# Antibody replacements against a Mesorhizobium Hpt domain-containing protein

The target is an Hpt domain-containing protein from Mesorhizobium.

Target sequence: MISDPWNQIRKRFVERCRGDLHRLRESRSSGAYRDSAETLSVLVAIAHSLAGAGGTLGFPEISSRAVELESLLIEGKIDDRTSAALDQLIQAVETVSDRSD

Starting antibody Fv, numbered sequentially along each chain: VH: DVQLQESGPSLVKPSQTLSLTCSVTGDSVTRGFWSWIRKFPGNRLEYMGYVSFTGKTYYNPSLKSRISITRDTSKNQYYLDLNSVTTEDTATYYCANLLRGYWGQGTLVTVSA VL: DIVLTQSPATLSVTPGNSVSLSCRASQSIEELLHWYQQKSHESPRLLIKYASTRASGIPSRFRGRGRGTRFRLSINSVETEDFGMYFCQQLMSDNYTFGGGTKLEIK

Predicted starting complex, target first:
Amino acid sequence: MISDPWNQIRKRFVERCRGDLHRLRESRSSGAYRDSAETLSVLVAIAHSLAGAGGTLGFPEISSRAVELESLLIEGKIDDRTSAALDQLIQAVETVSDRSD
Amino acid sequence: DVQLQESGPSLVKPSQTLSLTCSVTGDSVTRGFWSWIRKFPGNRLEYMGYVSFTGKTYYNPSLKSRISITRDTSKNQYYLDLNSVTTEDTATYYCANLLRGYWGQGTLVTVSA
Amino acid sequence: DIVLTQSPATLSVTPGNSVSLSCRASQSIEELLHWYQQKSHESPRLLIKYASTRASGIPSRFRGRGRGTRFRLSINSVETEDFGMYFCQQLMSDNYTFGGGTKLEIK
């Protein structure tokens, strides 16, 4: 029984994080965003969306890590700092996605 | 302050190679993706391709056999070569970094006998 | 190739009135759509990124919305400086195709 519509929105966000986690891990493993603008654009869009929704829905670690990653990707600084920022976002998303239900 | 500026000939004869330079100041061509776009008479925009920060390229399939995009990191420039031009290649050519929203002012190239 | 279809091709409007421009994608591009304004003899100017986020310095009368295949750009209370061409562009695929444009002109 749903008594708070914000809980349903947060549950949908957690489900979305599971899909995003898969895409983030693929991106990290392949590194294709270094060579393909379309792959970079998708990664930027994921980060942009997580930054906004995470902050609004009470997931500040996801939001802050997503903001940092998005900034590095847009500036075109695709180096070890970008890889580390991606790893930190993955870890934040994993924490939310790996709930025991 | 990032600035992009196109340079090259304004008139090219059919069958020749159109060669343009984009000079970048305030940022490095080794960062991000650097594009060429053209606008035909009648206001139709066509994406031509890019060079990535690792030096990899993508070309619009409609131009693939004729187009080359290269860069010179020591001069902080990147280049468009379009082979075997016809009058249908008459357009204003722009260099751009699309994710950062930077565009050059554009250069009109007319292909005419 | 992802085809973007803009409508209408031309909008005639009296300054002060509001308009809505449409961009339809041939397949889902999620929110990977940018809107540009191009005035005569100028380079394109980025207005809206990621379907709904205004670029830096863009007045609040410009608003974008949409996701998937259907997108709109709204201009509330059109000003004389707003006349010109408007283009959508998708960034889902490396062939970053543009829509055919909507010309906004004075009525």
């Amino acid at each position: 029984m749903i008594s708070d519509p914000w809980n349903q929105i947060r549950k949908r966000f957690v489900e979305r994080c599971r899909g995003d986690l898969h895409r983030l891990r693929e991106s990290r493993s392949s590194g294709a965003y270094r060579d393909s603008a379309e792959t970079l654009s998708v990664l930027v869009a994921i980060a942009h969306s997580l930054a906004g929704a995470g902050g609004t829905l009470g997931f500040p670690e996801i939001s802050s890590r997503a903001v940092e990653l998005e900034s590095l990707l847009i500036e075109g600084k695709i180096d070890d700092r970008t890889s580390a920022a991606l790893d930190q976002l993955i870890q934040a998303v994993e924490t939310v996605s790996d709930r025991s239900d | 302050d990032v600035q992009l500026q196109e340079s090259g000939p304004s008139l090219v004869k059919p069958s020749q190679t159109l060669s343009l330079t984009c000079s970048v100041t305030g940022d490095s061509v080794t960062r991000g993706f650097w594009s060429w776009i053209r606008k035909f008479p009648g206001n139709r925009l066509e994406y031509m391709g890019y060079v990535s920060f690792t030096g990899k390229t993508y070309y619009n399939p409609s131009l693939k056999s004729r187009i080359s995009i290269t860069r010179d990191t020591s001069k902080n420039q990147y280049y468009l070569d379009l082979n075997s031009v016809t009058t249908e290649d008459t357009a204003t050519y722009y260099c751009a970094n699309l994710l950062r929203g930077y565009w050059g002012q554009g250069t009109l190239v007319t292909v005419s006998a | 190739d992802i085809v973007l279809t803009q409508s209408p091709a031309t909008l005639s409007v009296t300054p002060g009135n509001s308009v809505s421009l449409s961009c339809r994608a041939s397949q889902s591009i999620e929110e990977l759509l940018h809107w540009y304004q191009q005035k005569s003899h100028e380079s394109p100017r980025l207005l809206i990124k990621y379907a709904s986020t205004r670029a830096s310095g863009i007045p609040s009368r410009f608003r974008g919305r949409g996701r998937g295949t259907r997108f709109r750009l709204s201009i509330n209370s059109v000003e004389t400086e707003d006349f010109g061409m408007y283009f959508c562009q998708q960034l889902m695929s490396d062939n970053y195709t543009f829509g055919g444009g909507t010309k906004l002109e004075i009525k």

All structures and binding changes described here are computational predictions, not experimental observations.

## The target's helix around Ala37 and the loop at Gly76

Q: Heavy-chain Tyr50 rests against the target's Ala37 and hydrogen-bonds to its backbone. What does Y50I do?

A: The mutant ranks far worse than the starting design, which serves as the reference until a mutant outranks it. The model cannot place it reliably on the target, so its contacts are unknown. Isoleucine has neither the ring nor the hydroxyl, and either loss could matter.

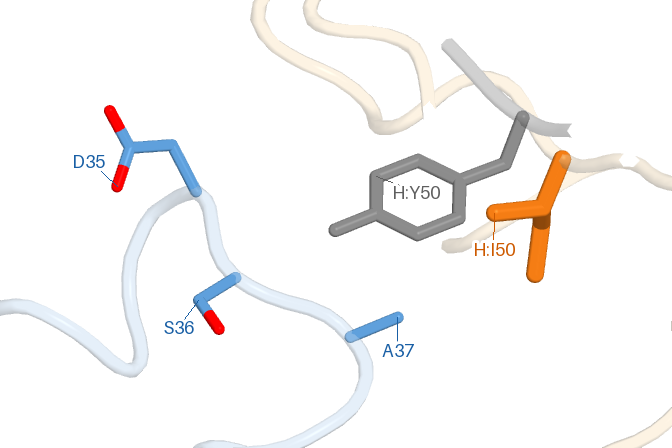
Heavy-chain Y50I, with the old side chain in gray, the new one in orange and target Asp35, Ser36 and Ala37 in blue. The close-ups each come from a single predicted structure, whose polar contacts are dashed; the text goes by what most predictions agree on, which may be fewer bonds.

Q: Heavy-chain Y50S puts a hydroxyl on a much shorter side chain. How does it compare with the tyrosine that bonds to target Ala37?

A: It scores far below the reference, with no dependable binding geometry. Serine is probably too short to put its hydroxyl where tyrosine does.

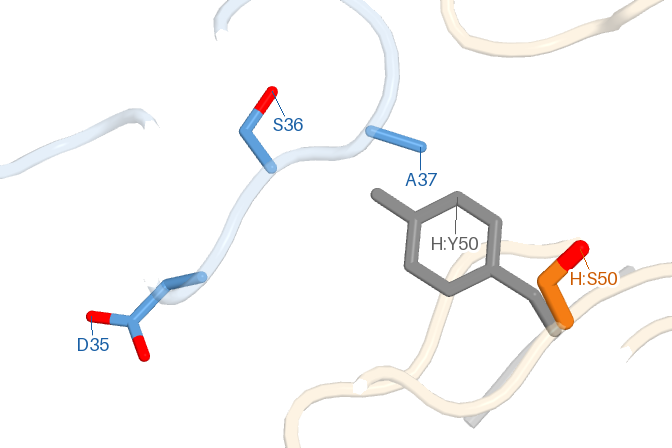
Heavy-chain Y50S, overlaid on the reference pose beside target Asp35, Ser36 and Ala37.

Q: Light-chain Leu91 only grazes target Glu38 and Ser41. What follows from L91Q?

A: The ranking is essentially unchanged, and leucine stays. Glutamine is just as marginal a neighbor to those residues. Light-chain Tyr96 loses its contact with target Ala37 and its hydrogen bonds to the Ala37 and Glu38 backbone, while heavy-chain Leu99 gains contact with target Val44. These shifts may offset one another.

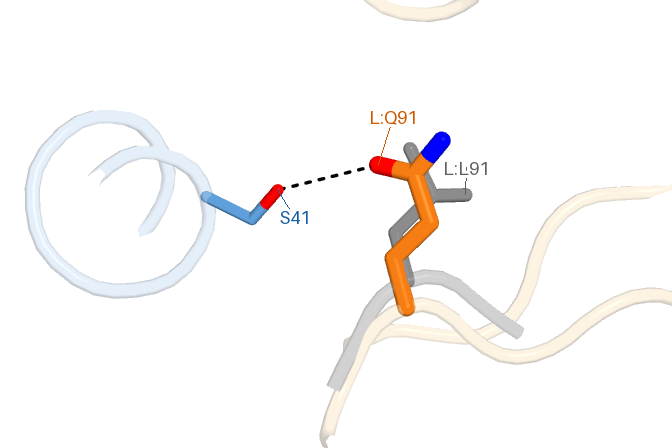
Light-chain L91Q near target Ser41.

Q: Heavy-chain Phe33 lies against target Asp35, Ser36, Ala37 and Leu40. What is the effect of F33G?

A: This replacement is computed to be highly unfavorable, and no trustworthy complex emerges. Removing the side chain likely leaves a gap where the ring covers this stretch of the target.

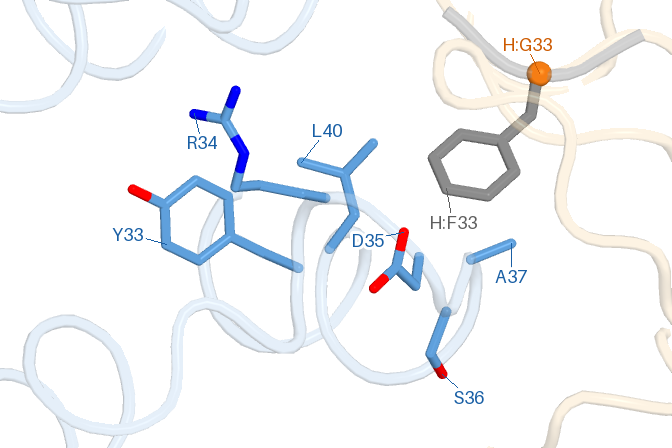
Heavy-chain F33G, superimposed on the reference pose with target Tyr33 through Ala37 and Leu40.

Q: Heavy-chain Arg31 brushes target Glu75, Gly76 and Lys77. How does R31T fare?

A: It ranks about level with the reference and is not carried forward. Threonine settles against Gly76 and Lys77, and light-chain Tyr96 loses its hydrogen bond to the target's Glu38 backbone. Arginine's length and charge appear to add little here.

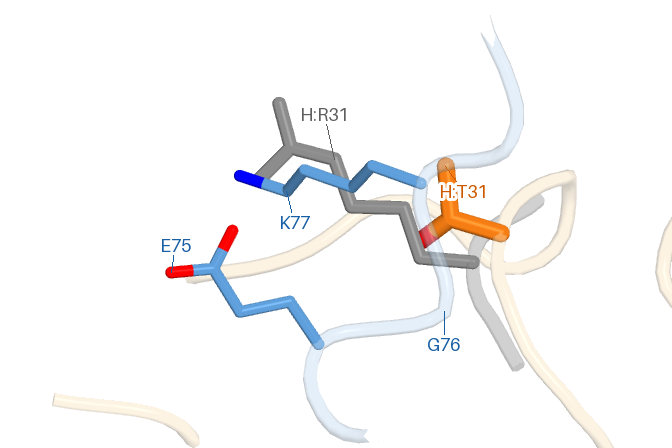
Heavy-chain R31T beside target Glu75, Gly76 and Lys77.

Q: Heavy-chain F33V puts a branched hydrophobic side chain in place of the ring that meets target Asp35, Ser36, Ala37 and Leu40. What happens?

A: The mutant is expected to be a much weaker binder, and its position on the target is uncertain. Together with glycine, it suggests that this site needs the size or flat face of the ring as well as its hydrophobicity.

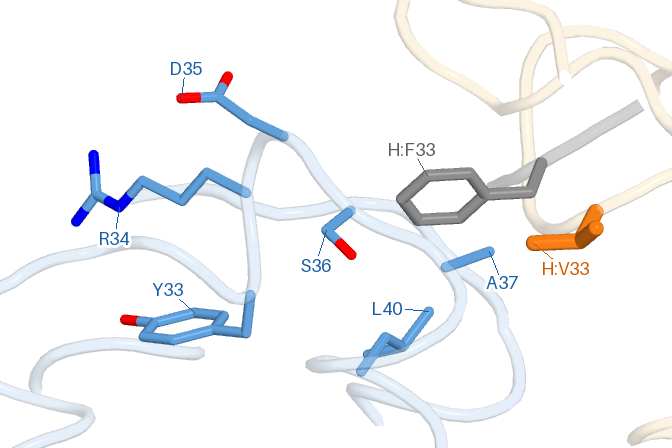
Heavy-chain F33V with target Tyr33 through Ala37 and Leu40.

Q: Heavy-chain Y50R exchanges the tyrosine at target Ala37 for a long, charged hydrogen-bond donor. Where does it rank?

A: It ranks far worse, and the model settles on no reliable arrangement. Arginine has the reach, but a flexible, charged chain is probably a poor substitute for a rigid ring against alanine.

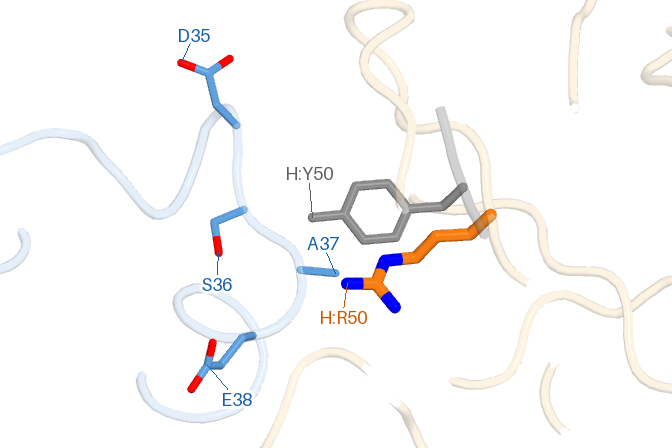
Heavy-chain Y50R near target Asp35, Ser36, Ala37 and Glu38.

Q: Heavy-chain R31K keeps the positive charge of the arginine that skirts target Glu75, Gly76 and Lys77. What is the result?

A: The mutant scores about the same, so arginine remains. Lysine leans on Gly76. With arginine, threonine and lysine all comparable, this looks like a tolerant position at the edge of the interface.

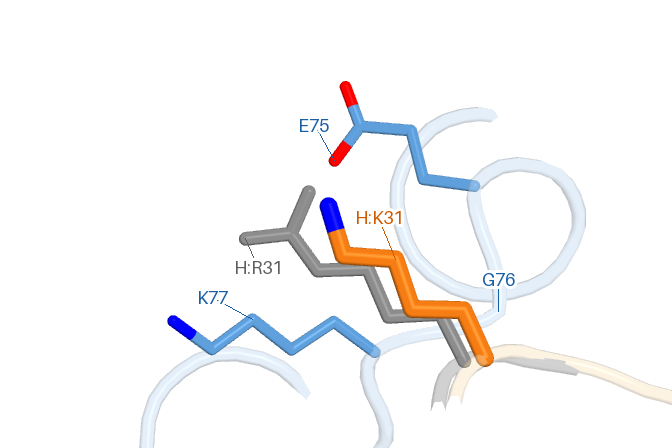
Heavy-chain R31K beside target Glu75, Gly76 and Lys77.

Q: Heavy-chain Y50F keeps the ring that touches target Ala37 and removes the hydroxyl that bonds to its backbone. How does it score?

A: It scores far below the reference and yields no credible placement. Since only the hydroxyl differs, its hydrogen bonding is probably central. Every replacement at this position fits a need for both the hydroxyl and the ring that holds it in place.

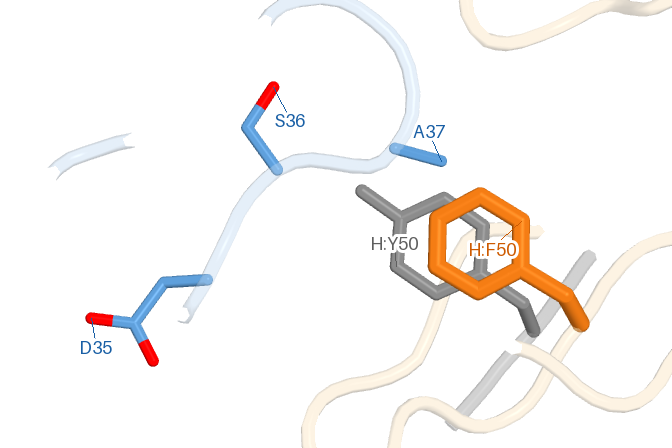
Heavy-chain Y50F with target Asp35, Ser36 and Ala37.

## The light chain at the target's Glu38 and Ser41

Q: Light-chain L91K introduces a positive charge where leucine makes faint contact with target Glu38 and Ser41. What does the model predict?

A: A much weaker binder is expected. There is no reliable structure to explain why. Because neutral, polar glutamine is tolerated, the cost may lie in confining lysine's charge without a well-placed partner. An acidic residue nearby does not guarantee a salt bridge.

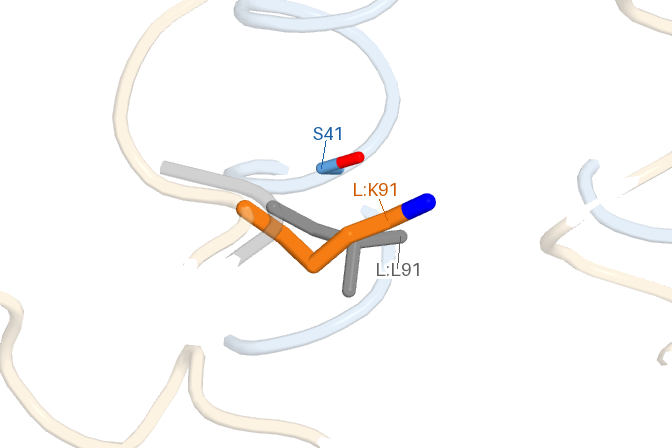
Light-chain L91K near target Ser41.

Q: Light-chain Asp94 sits against target Glu38, each side chain hydrogen-bonding to the other's backbone, with their negative charges close together. What does D94N do?

A: The mutant ranks better and becomes the reference. Asn94 keeps the contact and hydrogen bonds with Glu38 and adds a bond to the backbone of target Ala37. The likely benefit is that a neutral amide of nearly the same shape removes the repulsion while supplying a hydrogen-bond donor.

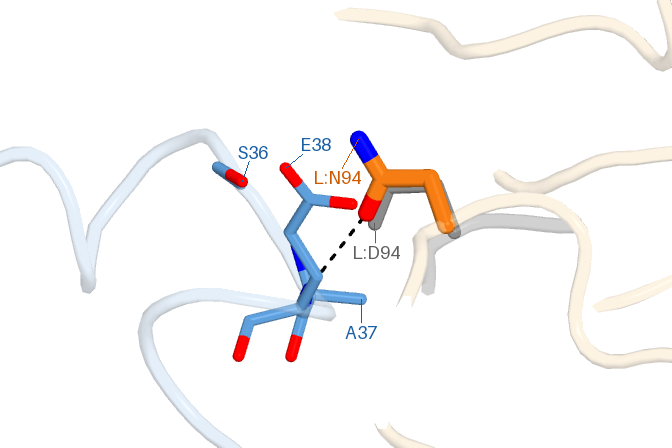
Light-chain D94N with target Ser36, Ala37 and Glu38.

## The heavy chain at the target's Arg34, Leu40 and Ile78

Q: Heavy-chain Phe53 contacts target Arg34 and Ile78. With light-chain Asn94 now in place, how does F53M fare?

A: The replacement is computed to be highly favorable, and this mutant is the new reference. Met53 keeps those contacts, reaches target Leu40 and Gly76, and forms a backbone-to-backbone hydrogen bond with Arg34. Nearby, heavy-chain Phe33 gains contact with Arg34 and heavy-chain Ser52 bonds to the Arg34 backbone, though heavy-chain Arg31 loses touch with Gly76. Slender, flexible methionine probably enters a recess that the ring cannot, letting the whole loop sit closer.

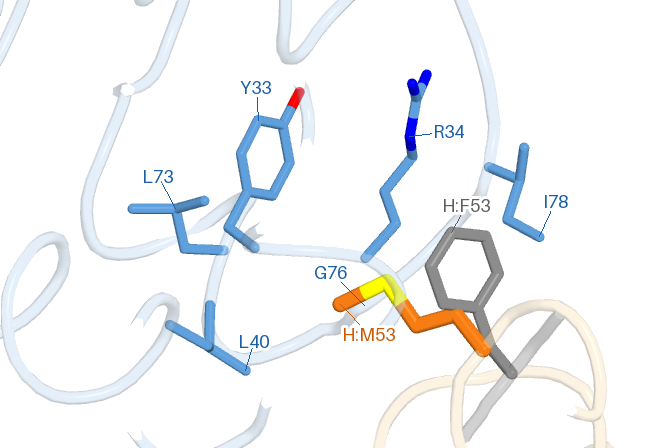
Heavy-chain F53M among target Tyr33, Arg34, Leu40, Leu73, Gly76 and Ile78.

Q: Heavy-chain Leu99 presses against target Leu40. What happens with its isomer, in L99I?

A: The mutant scores below the reference, so leucine is kept. Isoleucine still meets Leu40, and heavy-chain Thr54 gains contact with target Arg34. However, heavy-chain Gly32 loses its backbone hydrogen bond with target Gly76, and heavy-chain Arg31 parts from target Lys77, ending both a contact and a like-charge pairing. Branching closer to the backbone may shift the fit enough to loosen the hold on that target loop.

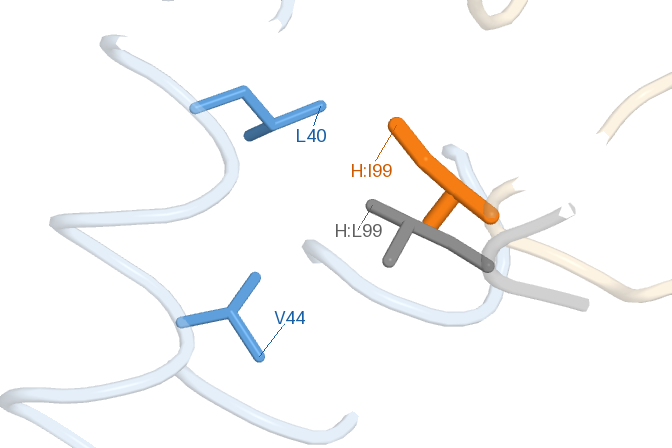
Heavy-chain L99I beside target Leu40 and Val44.

Q: Heavy-chain Met53 touches target Arg34, Leu40, Gly76 and Ile78 and shares a backbone hydrogen bond with Arg34. What is the effect of M53V?

A: It ranks worse, and methionine stays. Valine preserves the backbone bond but nestles only against Ile78. It is presumably too short to fill the space that methionine occupies.

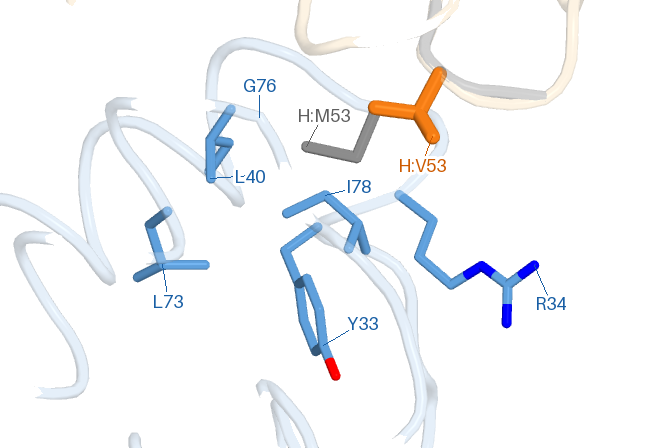
Heavy-chain M53V among target Tyr33, Arg34, Leu40, Leu73, Gly76 and Ile78.

Q: Heavy-chain M53Q places a polar side chain of similar length where methionine spans target Arg34, Leu40, Gly76 and Ile78. How does it compare?

A: This mutant is expected to be a weaker binder and is set aside. Glutamine touches Arg34 and Ile78 but loses Leu40, Gly76 and the backbone bond. The hydrogen bonds from heavy-chain Gly32 to target Gly76 and from heavy-chain Ser52 to target Arg34 also go, as does the contact of light-chain Leu32 with target Val42. Heavy-chain Arg31 and Thr54 pick up contacts with Gly76 and Arg34, respectively. Length alone seems insufficient, probably because an amide suits the nonpolar surroundings of Leu40 poorly.

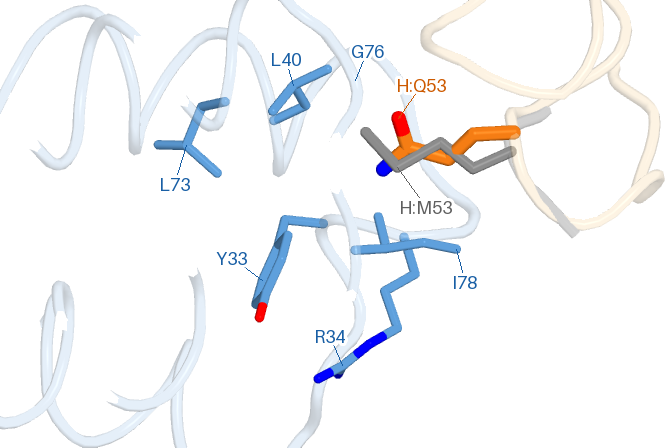
Heavy-chain M53Q among target Tyr33, Arg34, Leu40, Leu73, Gly76 and Ile78.

Q: Heavy-chain Thr54 hydrogen-bonds to target Asp35. What follows when T54V swaps its hydroxyl for a methyl group?

A: The swap is computed to be unfavorable, and threonine is retained. Valine touches target Arg34, Asp35 and Ile78 but cannot make the hydrogen bond. Heavy-chain Ser52 and Met53 lose their bonds to the Arg34 backbone, and Met53 no longer reaches target Leu40. The hydroxyl probably helps position the loop in a way that extra nonpolar contact cannot.

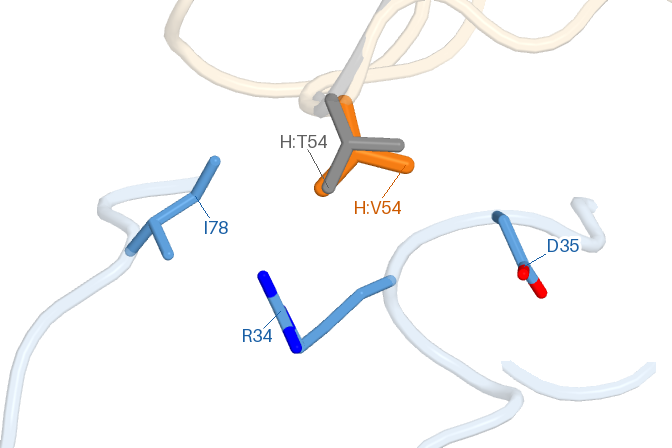
Heavy-chain T54V with target Arg34, Asp35 and Ile78.

## The whole interface

The best design overall combines light-chain D94N with heavy-chain F53M, or D94N/F53M. It ranks far better than the starting design, and its interface is predicted with confidence.

Final sequence: VH: DVQLQESGPSLVKPSQTLSLTCSVTGDSVTRGFWSWIRKFPGNRLEYMGYVSMTGKTYYNPSLKSRISITRDTSKNQYYLDLNSVTTEDTATYYCANLLRGYWGQGTLVTVSA VL: DIVLTQSPATLSVTPGNSVSLSCRASQSIEELLHWYQQKSHESPRLLIKYASTRASGIPSRFRGRGRGTRFRLSINSVETEDFGMYFCQQLMSNNYTFGGGTKLEIK

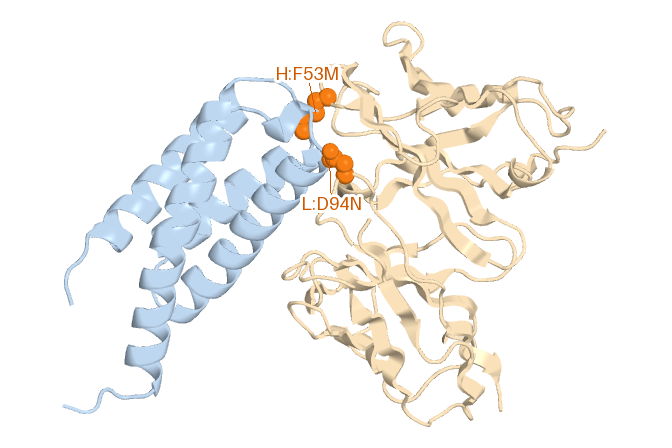
The final complex, with the target in pale blue, the antibody in pale orange and the D94N/F53M side chains as orange spheres.

The predictions favor a binder that fits closely along the target from Arg34 to Ser41 and hydrogen-bonds to the backbone there. Heavy-chain Phe33 supplies a broad aromatic surface, and heavy-chain Tyr50 a ring carrying a well-placed hydroxyl. Heavy-chain position 53 does best with long, flexible, nonpolar methionine reaching toward target Leu40, and heavy-chain position 54 with a hydroxyl for target Asp35. Leucine is preferred to isoleucine at heavy-chain position 99, and a neutral amide to an acid at light-chain position 94, beside target Glu38.

In the modelled complex, light-chain Glu30 also forms a salt bridge with target Arg23, and light-chain Leu32, Tyr50 and Thr53 line the target helix from Ser41 to His48, but no mutant tests their importance. Heavy-chain position 31 accepts threonine or lysine, and light-chain position 91 accepts glutamine, without gain.

The predictions argue against shrinking heavy-chain Phe33, removing the hydroxyl of heavy-chain Tyr50 or Thr54, and putting a short, polar or rigid aromatic side chain at heavy-chain position 53. Near target Glu38 they favor neutral light-chain residues over both aspartate at position 94 and lysine at position 91.